# Substitutions in a minibinder against the S1 motif domain of zinc finger CCHC domain-containing protein 17

The target is the S1 motif domain of mouse zinc finger CCHC domain-containing protein 17.

Target sequence: YTIFQGEVAMVTDYGAFIKIPGCRKQGLVHRTHMSSCRVDKPSEIVDVGDKVWVKLIGREMKNDRIKVSLSMK

Starting binder: SSARQVALLRAVFNSVLRLVRALLATGRKYSKSTVERKLRNVLDRNIRIWTKRGFTEDEVRDSFDLPVDAIRDDIRRLIQ

Backbone model:
Amino acid sequence: YTIFQGEVAMVTDYGAFIKIPGCRKQGLVHRTHMSSCRVDKPSEIVDVGDKVWVKLIGREMKNDRIKVSLSMK
Amino acid sequence: SSARQVALLRAVFNSVLRLVRALLATGRKYSKSTVERKLRNVLDRNIRIWTKRGFTEDEVRDSFDLPVDAIRDDIRRLIQ
């Protein structure tokens, strides 16, 4: 697993979007990947601007575009 | 800039969420093709809006994929 520190760009009820160092694209930490415990409110776990350690769990190419999936677990 | 990309992501996310919430509020189920068409219409409108603001079409399309993935469970609940 690739592990890096990213900055929380946006927090929603579905998870957090993370700025990736050296990349203009963001990645998604889905709420199911934010903690080993159930997460009902992602805003209780992180805030915009937080530096968080994330693991790259997926990089999908779709229609010549790359989707980055991340985990905080 | 990073702030500019986050602002685009936020606007696109909110547009997808508004559609999905409005459809869920009807209590109806929709065919997969109908939901896909409605999502495509949201994307097309965002392309029109944000390319006038100096974003490329690719930037807008890139910003659309993550919101759809994040909201995927609610999108599935719309489908028959």

All structures and binding outcomes here are computed predictions, not measurements.

## Asp69Tyr

Is the predicted effect of Asp69Tyr on affinity positive, negative or null?

Result: Essentially null. In binder helix 3, tyrosine lies against the target's Leu28 and Lys67, as aspartate does. Binder Leu66 gains contact with target Leu28, while binder Arg72 loses contact with target His30, so the changes may offset each other. The starting binder remains the template, the best design so far, on which each new variant is built.

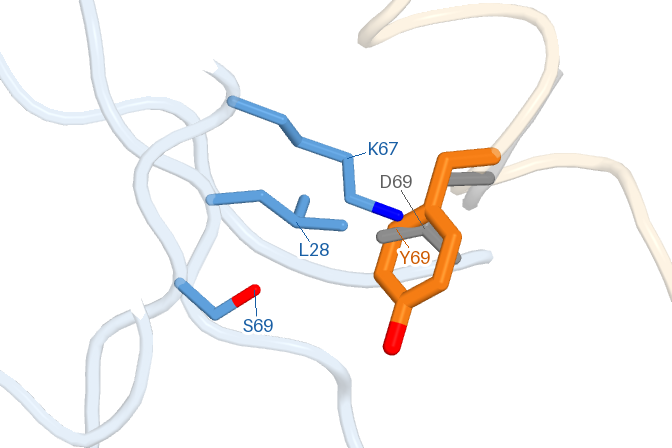
Asp69Tyr is shown with the old side chain in gray, the new one in orange, and target Leu28, Lys67 and Ser69 in blue. Each close-up shows one of several predicted models, with close polar atoms joined by dashes; the discussion ignores those that don't recur across predictions.

## Val6Met

In what direction, if any, does Val6Met move predicted binding?

Result: Downward. Valine in binder helix 1 rests against target Ala9, and methionine keeps that contact while also reaching target Gln26. The added contact does not explain the loss, though a long, flexible side chain may fit less well here. Val6 stays.

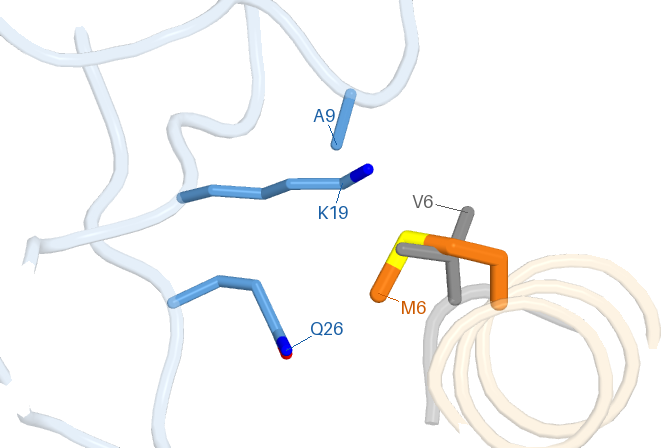
Val6Met is shown beside target Ala9, Lys19 and Gln26.

## Ala70Arg

Should we expect the Ala70Arg variant to bind better or worse than the template?

Result: Far worse. Alanine in binder helix 3 sets its methyl group against target Leu28, whereas the arginine variant cannot be placed reliably on the target. There is probably too little room for a long, charged side chain. Ala70 is retained.

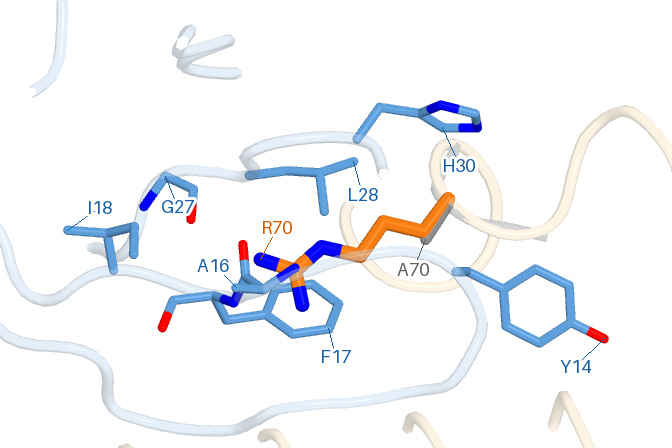
Ala70Arg is overlaid on the template's pose, among target residues including Tyr14, Phe17, Leu28 and His30.

## Pro67Arg

Suppose Pro67Arg is introduced into the binder. What happens to its predicted binding?

Result: It weakens greatly. Proline in binder helix 3 only grazes target Phe17, and with arginine no dependable binding arrangement emerges. A bulky, charged group may be hard to accommodate beside that nonpolar ring. The template is unchanged.

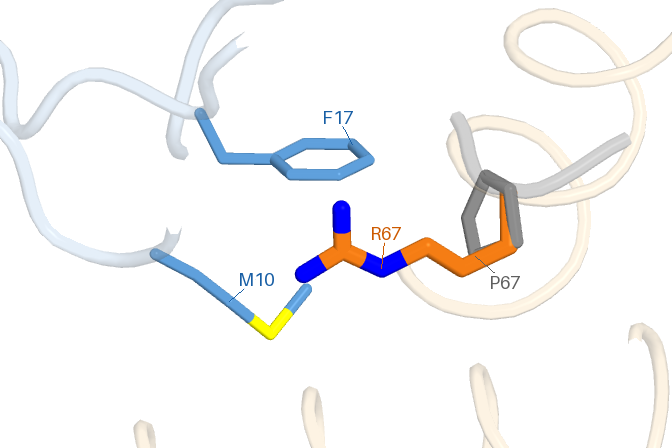
Pro67Arg is overlaid on the template's pose near target Met10 and Phe17.

## Ile71Met

Is the Ile71Met variant predicted to bind more weakly than the template, or more strongly?

Result: More strongly. Both side chains reach from binder helix 3 to target Tyr14, but with methionine present, binder Ala70 also meets that tyrosine. Unbranched and flexible, methionine may let the helix settle more snugly against the aromatic ring. This variant becomes the template.

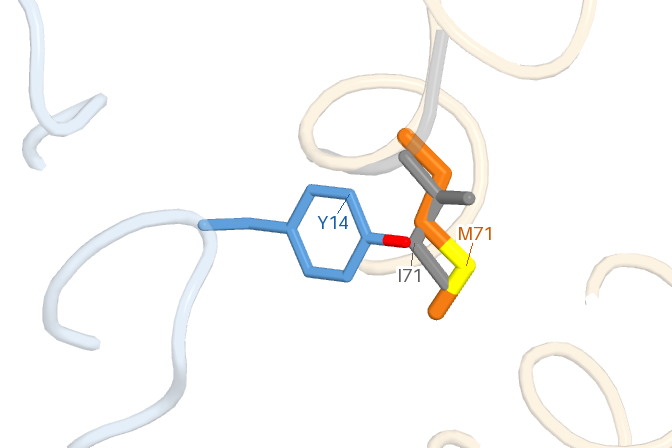
Ile71Met is shown beside target Tyr14.

## Ser31Pro

Is the computed effect of Ser31Pro on affinity positive, negative or null?

Result: Roughly null. Position 31 lies in a binder loop, where neither residue makes lasting contact with the target. Proline restricts the backbone, but that seems to matter little here. Ser31 stays.

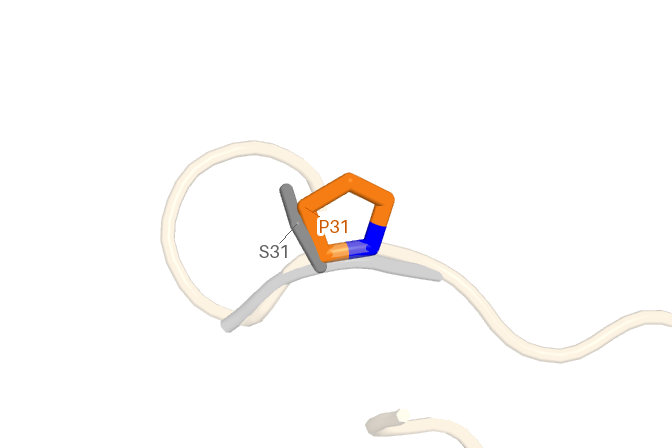
Ser31Pro is shown with no target residue close enough to draw.

## Glu36Arg

Which way, if at all, does Glu36Arg shift modelled binding?

Result: Upward. Neither residue at this position in binder helix 2 touches the target consistently, so contacts do not explain the gain. Reversing the charge might affect the binder's own fold or its longer-range electrostatics. Arg36 joins Met71 in the template.

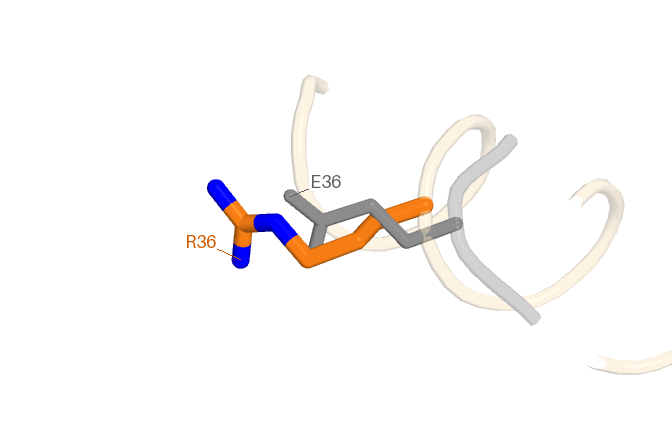
Glu36Arg is shown with no target residue within drawing range.

## Phe13Lys

Should we expect better or worse binding from Phe13Lys than from the template?

Result: Far worse. Phenylalanine in binder helix 1 nestles among target Met10, Thr12, Tyr14 and Phe17, while the lysine variant has no well-defined position on the target. This largely nonpolar patch probably needs the broad ring and poorly tolerates a buried charge. Phe13 is retained.

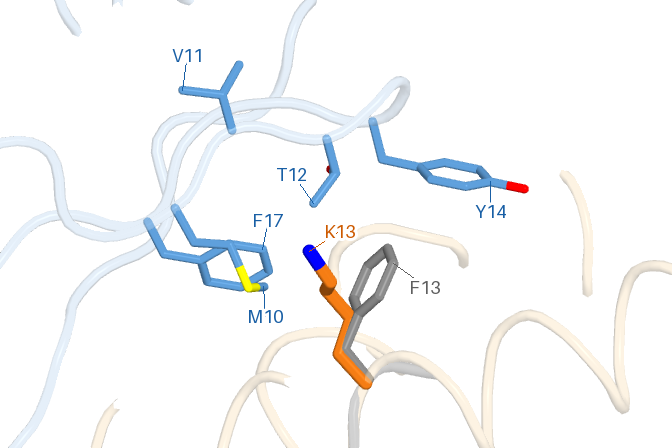
Phe13Lys is overlaid on the template's pose near target Met10, Val11, Thr12, Tyr14 and Phe17.

## Arg61Tyr

Suppose the binder carries Arg61Tyr. What happens to its computed binding?

Result: Little changes. Arginine in binder helix 3 lies against target Arg65, bringing like charges together, and tyrosine keeps the contact without the charge. Target Arg65 gains a salt bridge with binder Asp58 but loses those with binder Asp62 and Asp65, which may cancel any relief from repulsion. The variant is not adopted.

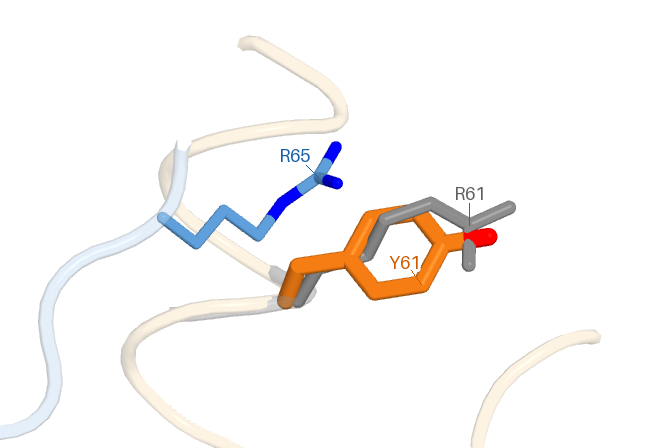
Arg61Tyr is shown beside target Arg65.

## Arg61Tyr, Asp69Ile and Ala70Gly

Is a variant with Arg61Tyr, Asp69Ile and Ala70Gly predicted to bind more weakly than the template, or more strongly?

Result: Much more weakly. All three lie in binder helix 3. Tyr61 again meets target Arg65, while Ile69 keeps target Lys67 but loses target Leu28. Gly70 preserves a backbone hydrogen bond to target His30 but gives up alanine's contacts with target Tyr14 and Leu28. Binder Asp65 newly touches target Lys67.

Lost nonpolar packing and glycine's tendency to loosen helices are plausible causes, but no single substitution can be blamed. The template stands.

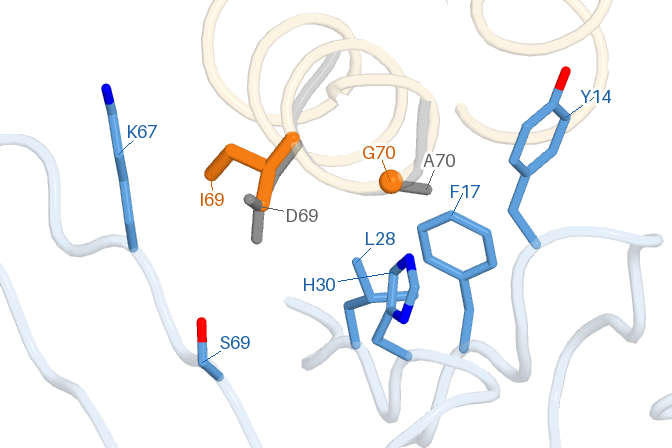
Ala70Gly and Asp69Ile are shown among target residues including Tyr14, Leu28, His30 and Lys67.

## Ser31Pro with Arg36 present

Now that the template carries Arg36, is the predicted effect of Ser31Pro positive, negative or null?

Result: About null again. The binder's loop residue still has no persistent partner on the target, whether it is serine or proline. Serine stays.

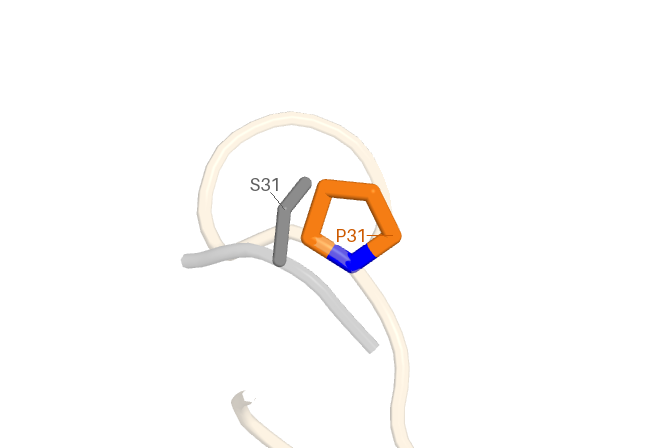
Ser31Pro is shown without target residues, as none is near enough.

## Asp58Asn

In what direction, if any, does Asp58Asn move computed binding?

Result: It stays about level. Aspartate in binder helix 3 only brushes target Arg24 and Arg65, and asparagine brushes just the latter. Such a marginal charge apparently contributes little. Asp58 is retained.

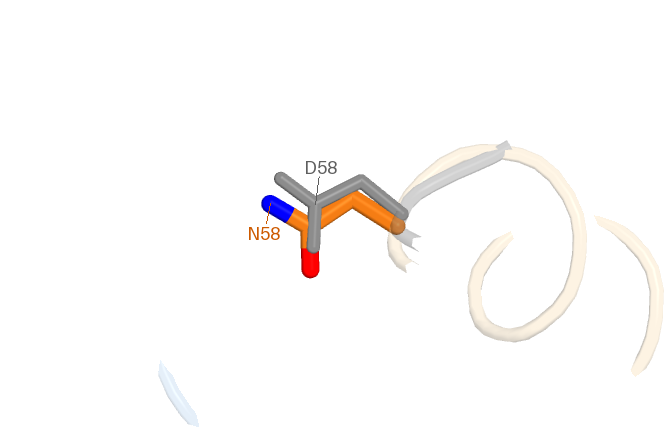
Asp58Asn is shown with no target residue close enough to draw.

## Asp74Lys

Should we expect the Asp74Lys variant to bind better or worse than the template?

Result: Far worse. Aspartate in binder helix 3 touches target Tyr14 and hydrogen-bonds to it, whereas lysine leaves the complex without a reliable modelled structure. A carboxylate can accept a hydrogen bond from the tyrosine hydroxyl and lysine's charged amine cannot, which may explain the loss. Asp74 stays.

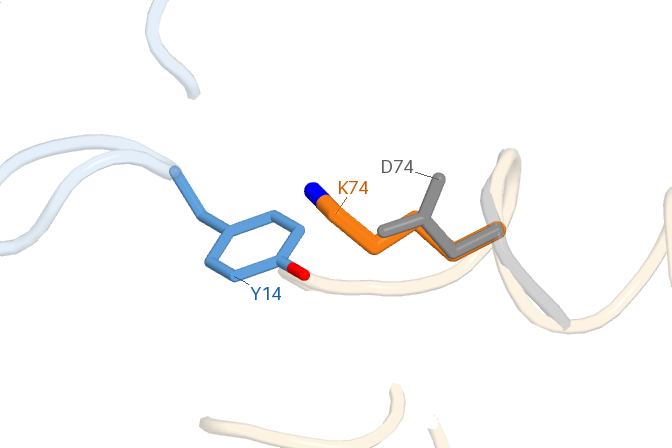
Asp74Lys is overlaid on the template's pose beside target Tyr14.

## Asp65Tyr

Suppose Asp65Tyr is introduced into the binder. What happens to its modelled binding?

Result: It weakens. In binder helix 3, a salt bridge to target Arg65 gives way to simple packing against it. Binder Asp58 picks up a bridge to that arginine, and binder Asp69 loses contact with target Leu28. Arg61Tyr also breaks the Asp65 bridge with little net effect, so tyrosine's bulk or the lost packing may matter as well. The template is unchanged.

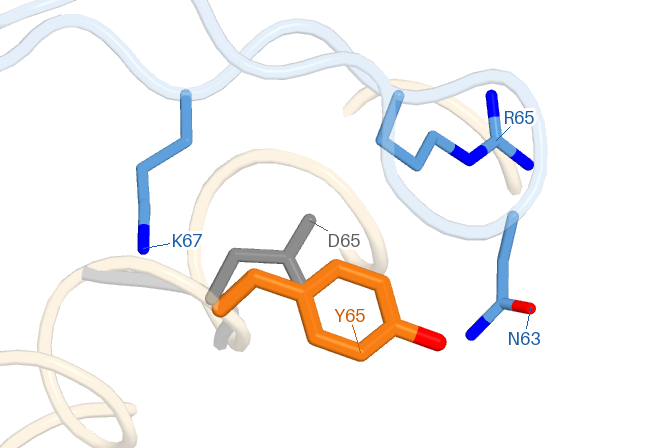
Asp65Tyr is shown beside target Asn63, Arg65 and Lys67.

## Leu66Arg

Is predicted binding weaker or stronger with Leu66Arg than with the template?

Result: Much weaker. Leucine in binder helix 3 covers target Phe17, Gln26 and Gly27. Arginine still touches Phe17 and forms hydrogen bonds with Gln26, including its backbone, but loses Gly27. Target Arg65 also trades its salt bridge with binder Asp65 for one with binder Asp58. The new hydrogen bonds probably cannot repay the cost of putting a charge in leucine's place. Leu66 stays.

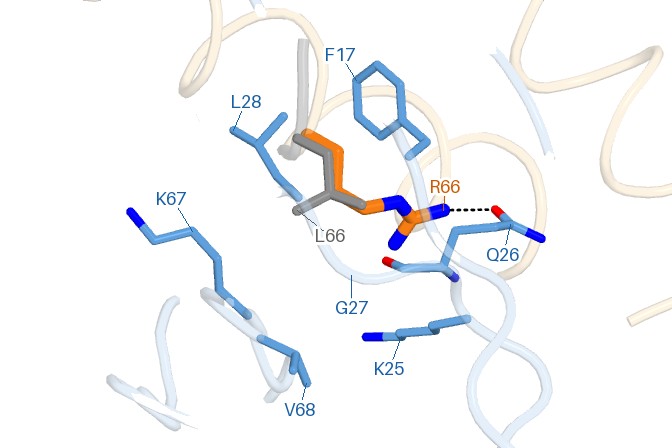
Leu66Arg is shown among target residues including Phe17, Gln26 and Gly27.

## Ala70His

Is the modelled effect of Ala70His on affinity positive, negative or null?

Result: Strongly negative. Binder Ala70 fits against target Tyr14 and Leu28, with a backbone hydrogen bond to target His30. Histidine, like arginine before it, yields no trustworthy placement of the binder. Since the two differ chemically, their size is the likeliest shared problem. Alanine is retained.

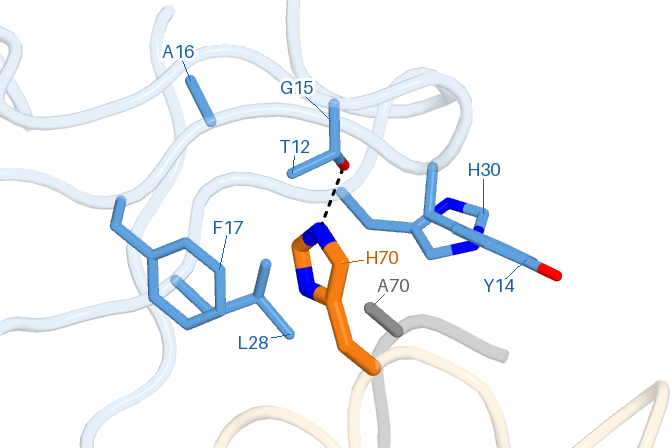
Ala70His is overlaid on the template's pose, among target residues including Tyr14, Phe17, Leu28 and His30.

## Val6Thr

Which way, if at all, does Val6Thr shift predicted binding?

Result: It hardly moves. Threonine, similar in shape to valine, keeps the contact with target Ala9 and adds a hydrogen bond to target Gln26. Meanwhile, binder Leu9 no longer rests against target Gln26, nor binder Asp62 against target Lys25, perhaps balancing that gain. Val6 stays.

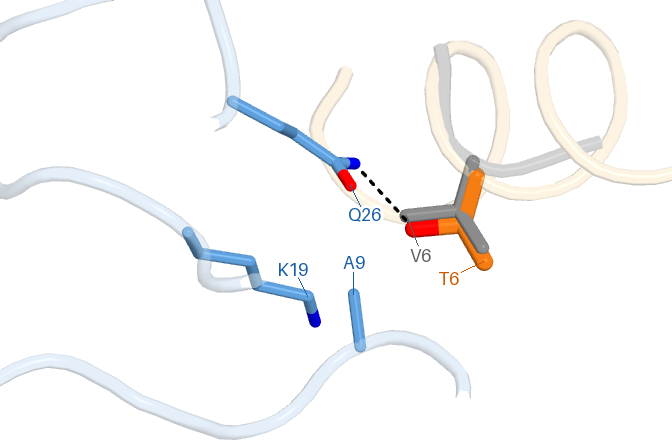
Val6Thr is shown beside target Ala9, Lys19 and Gln26.

## Glu59Asp, Arg61Tyr and Pro67Ser

Should we expect a variant with Glu59Asp, Arg61Tyr and Pro67Ser to bind better or worse than the template?

Result: Better. In binder helix 3, Asp59 forms a salt bridge with target Arg24, which glutamate only skims. Tyr61 meets target Arg65 without like-charge repulsion, and Ser67 gives up proline's faint contact with target Phe17. Binder Asp62 loses its bridges to target Arg24 and Arg65, and binder Leu66 loses target Gly27.

The new bridge may help, as may removing a proline from a helix. Arg61Tyr alone changes little and the other two are not tested separately, so the credit belongs to the combination. All three are carried forward.

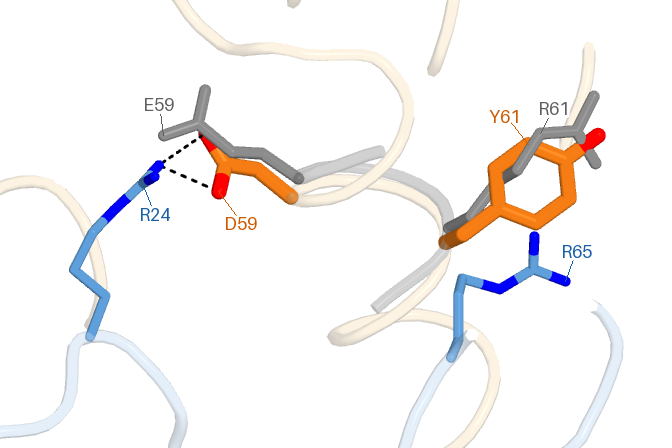
Arg61Tyr and Glu59Asp are shown with target Arg24 and Arg65.

## The design with Glu36Arg, Glu59Asp, Arg61Tyr, Pro67Ser and Ile71Met

The best design overall carries these five substitutions. It is predicted to bind far better than the starting binder, and its interface is modelled with confidence.

Final sequence: SSARQVALLRAVFNSVLRLVRALLATGRKYSKSTVRRKLRNVLDRNIRIWTKRGFTEDDVYDSFDLSVDAMRDDIRRLIQ

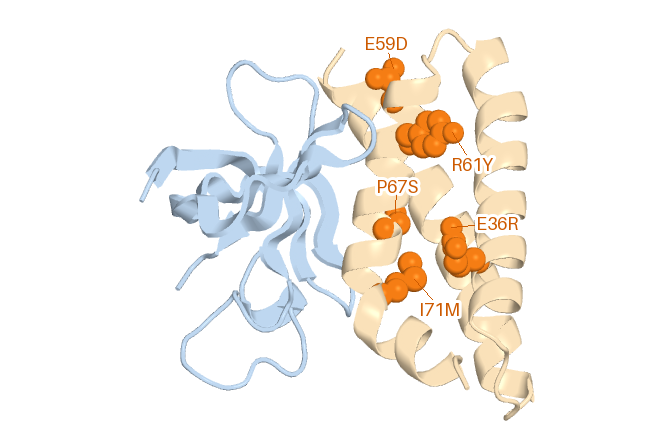
The whole final complex is shown with the target in pale blue, the binder in pale orange, and side chains that differ from the start as orange spheres.

## What does this target want from a binder?

The predictions favor a nonpolar core on binder helices 1 and 3, facing target Met10, Tyr14, Phe17 and Leu28. On the binder, that means an aromatic ring at 13, an aliphatic side chain such as leucine at 66, a small alanine at 70 and methionine in preference to isoleucine at 71. A compact valine or threonine suits position 6.

Around this core, they favor binder Asp74 as a hydrogen-bond partner for target Tyr14. In the final model, binder Asp59, Asp62 and Asp69 pair with target Arg24, Lys25 and Lys67 respectively, although tyrosine serves about as well at 69. Binder Asp59, Tyr61 and Ser67 are favored as a set, and Arg36 helps without a steady contact.

The predictions argue against lysine at binder positions 13 and 74, arginine at 66 and 67, bulk at 70, methionine at 6 and tyrosine at 65. They favor preserving the close fit of the core over adding hydrogen bonds at its expense.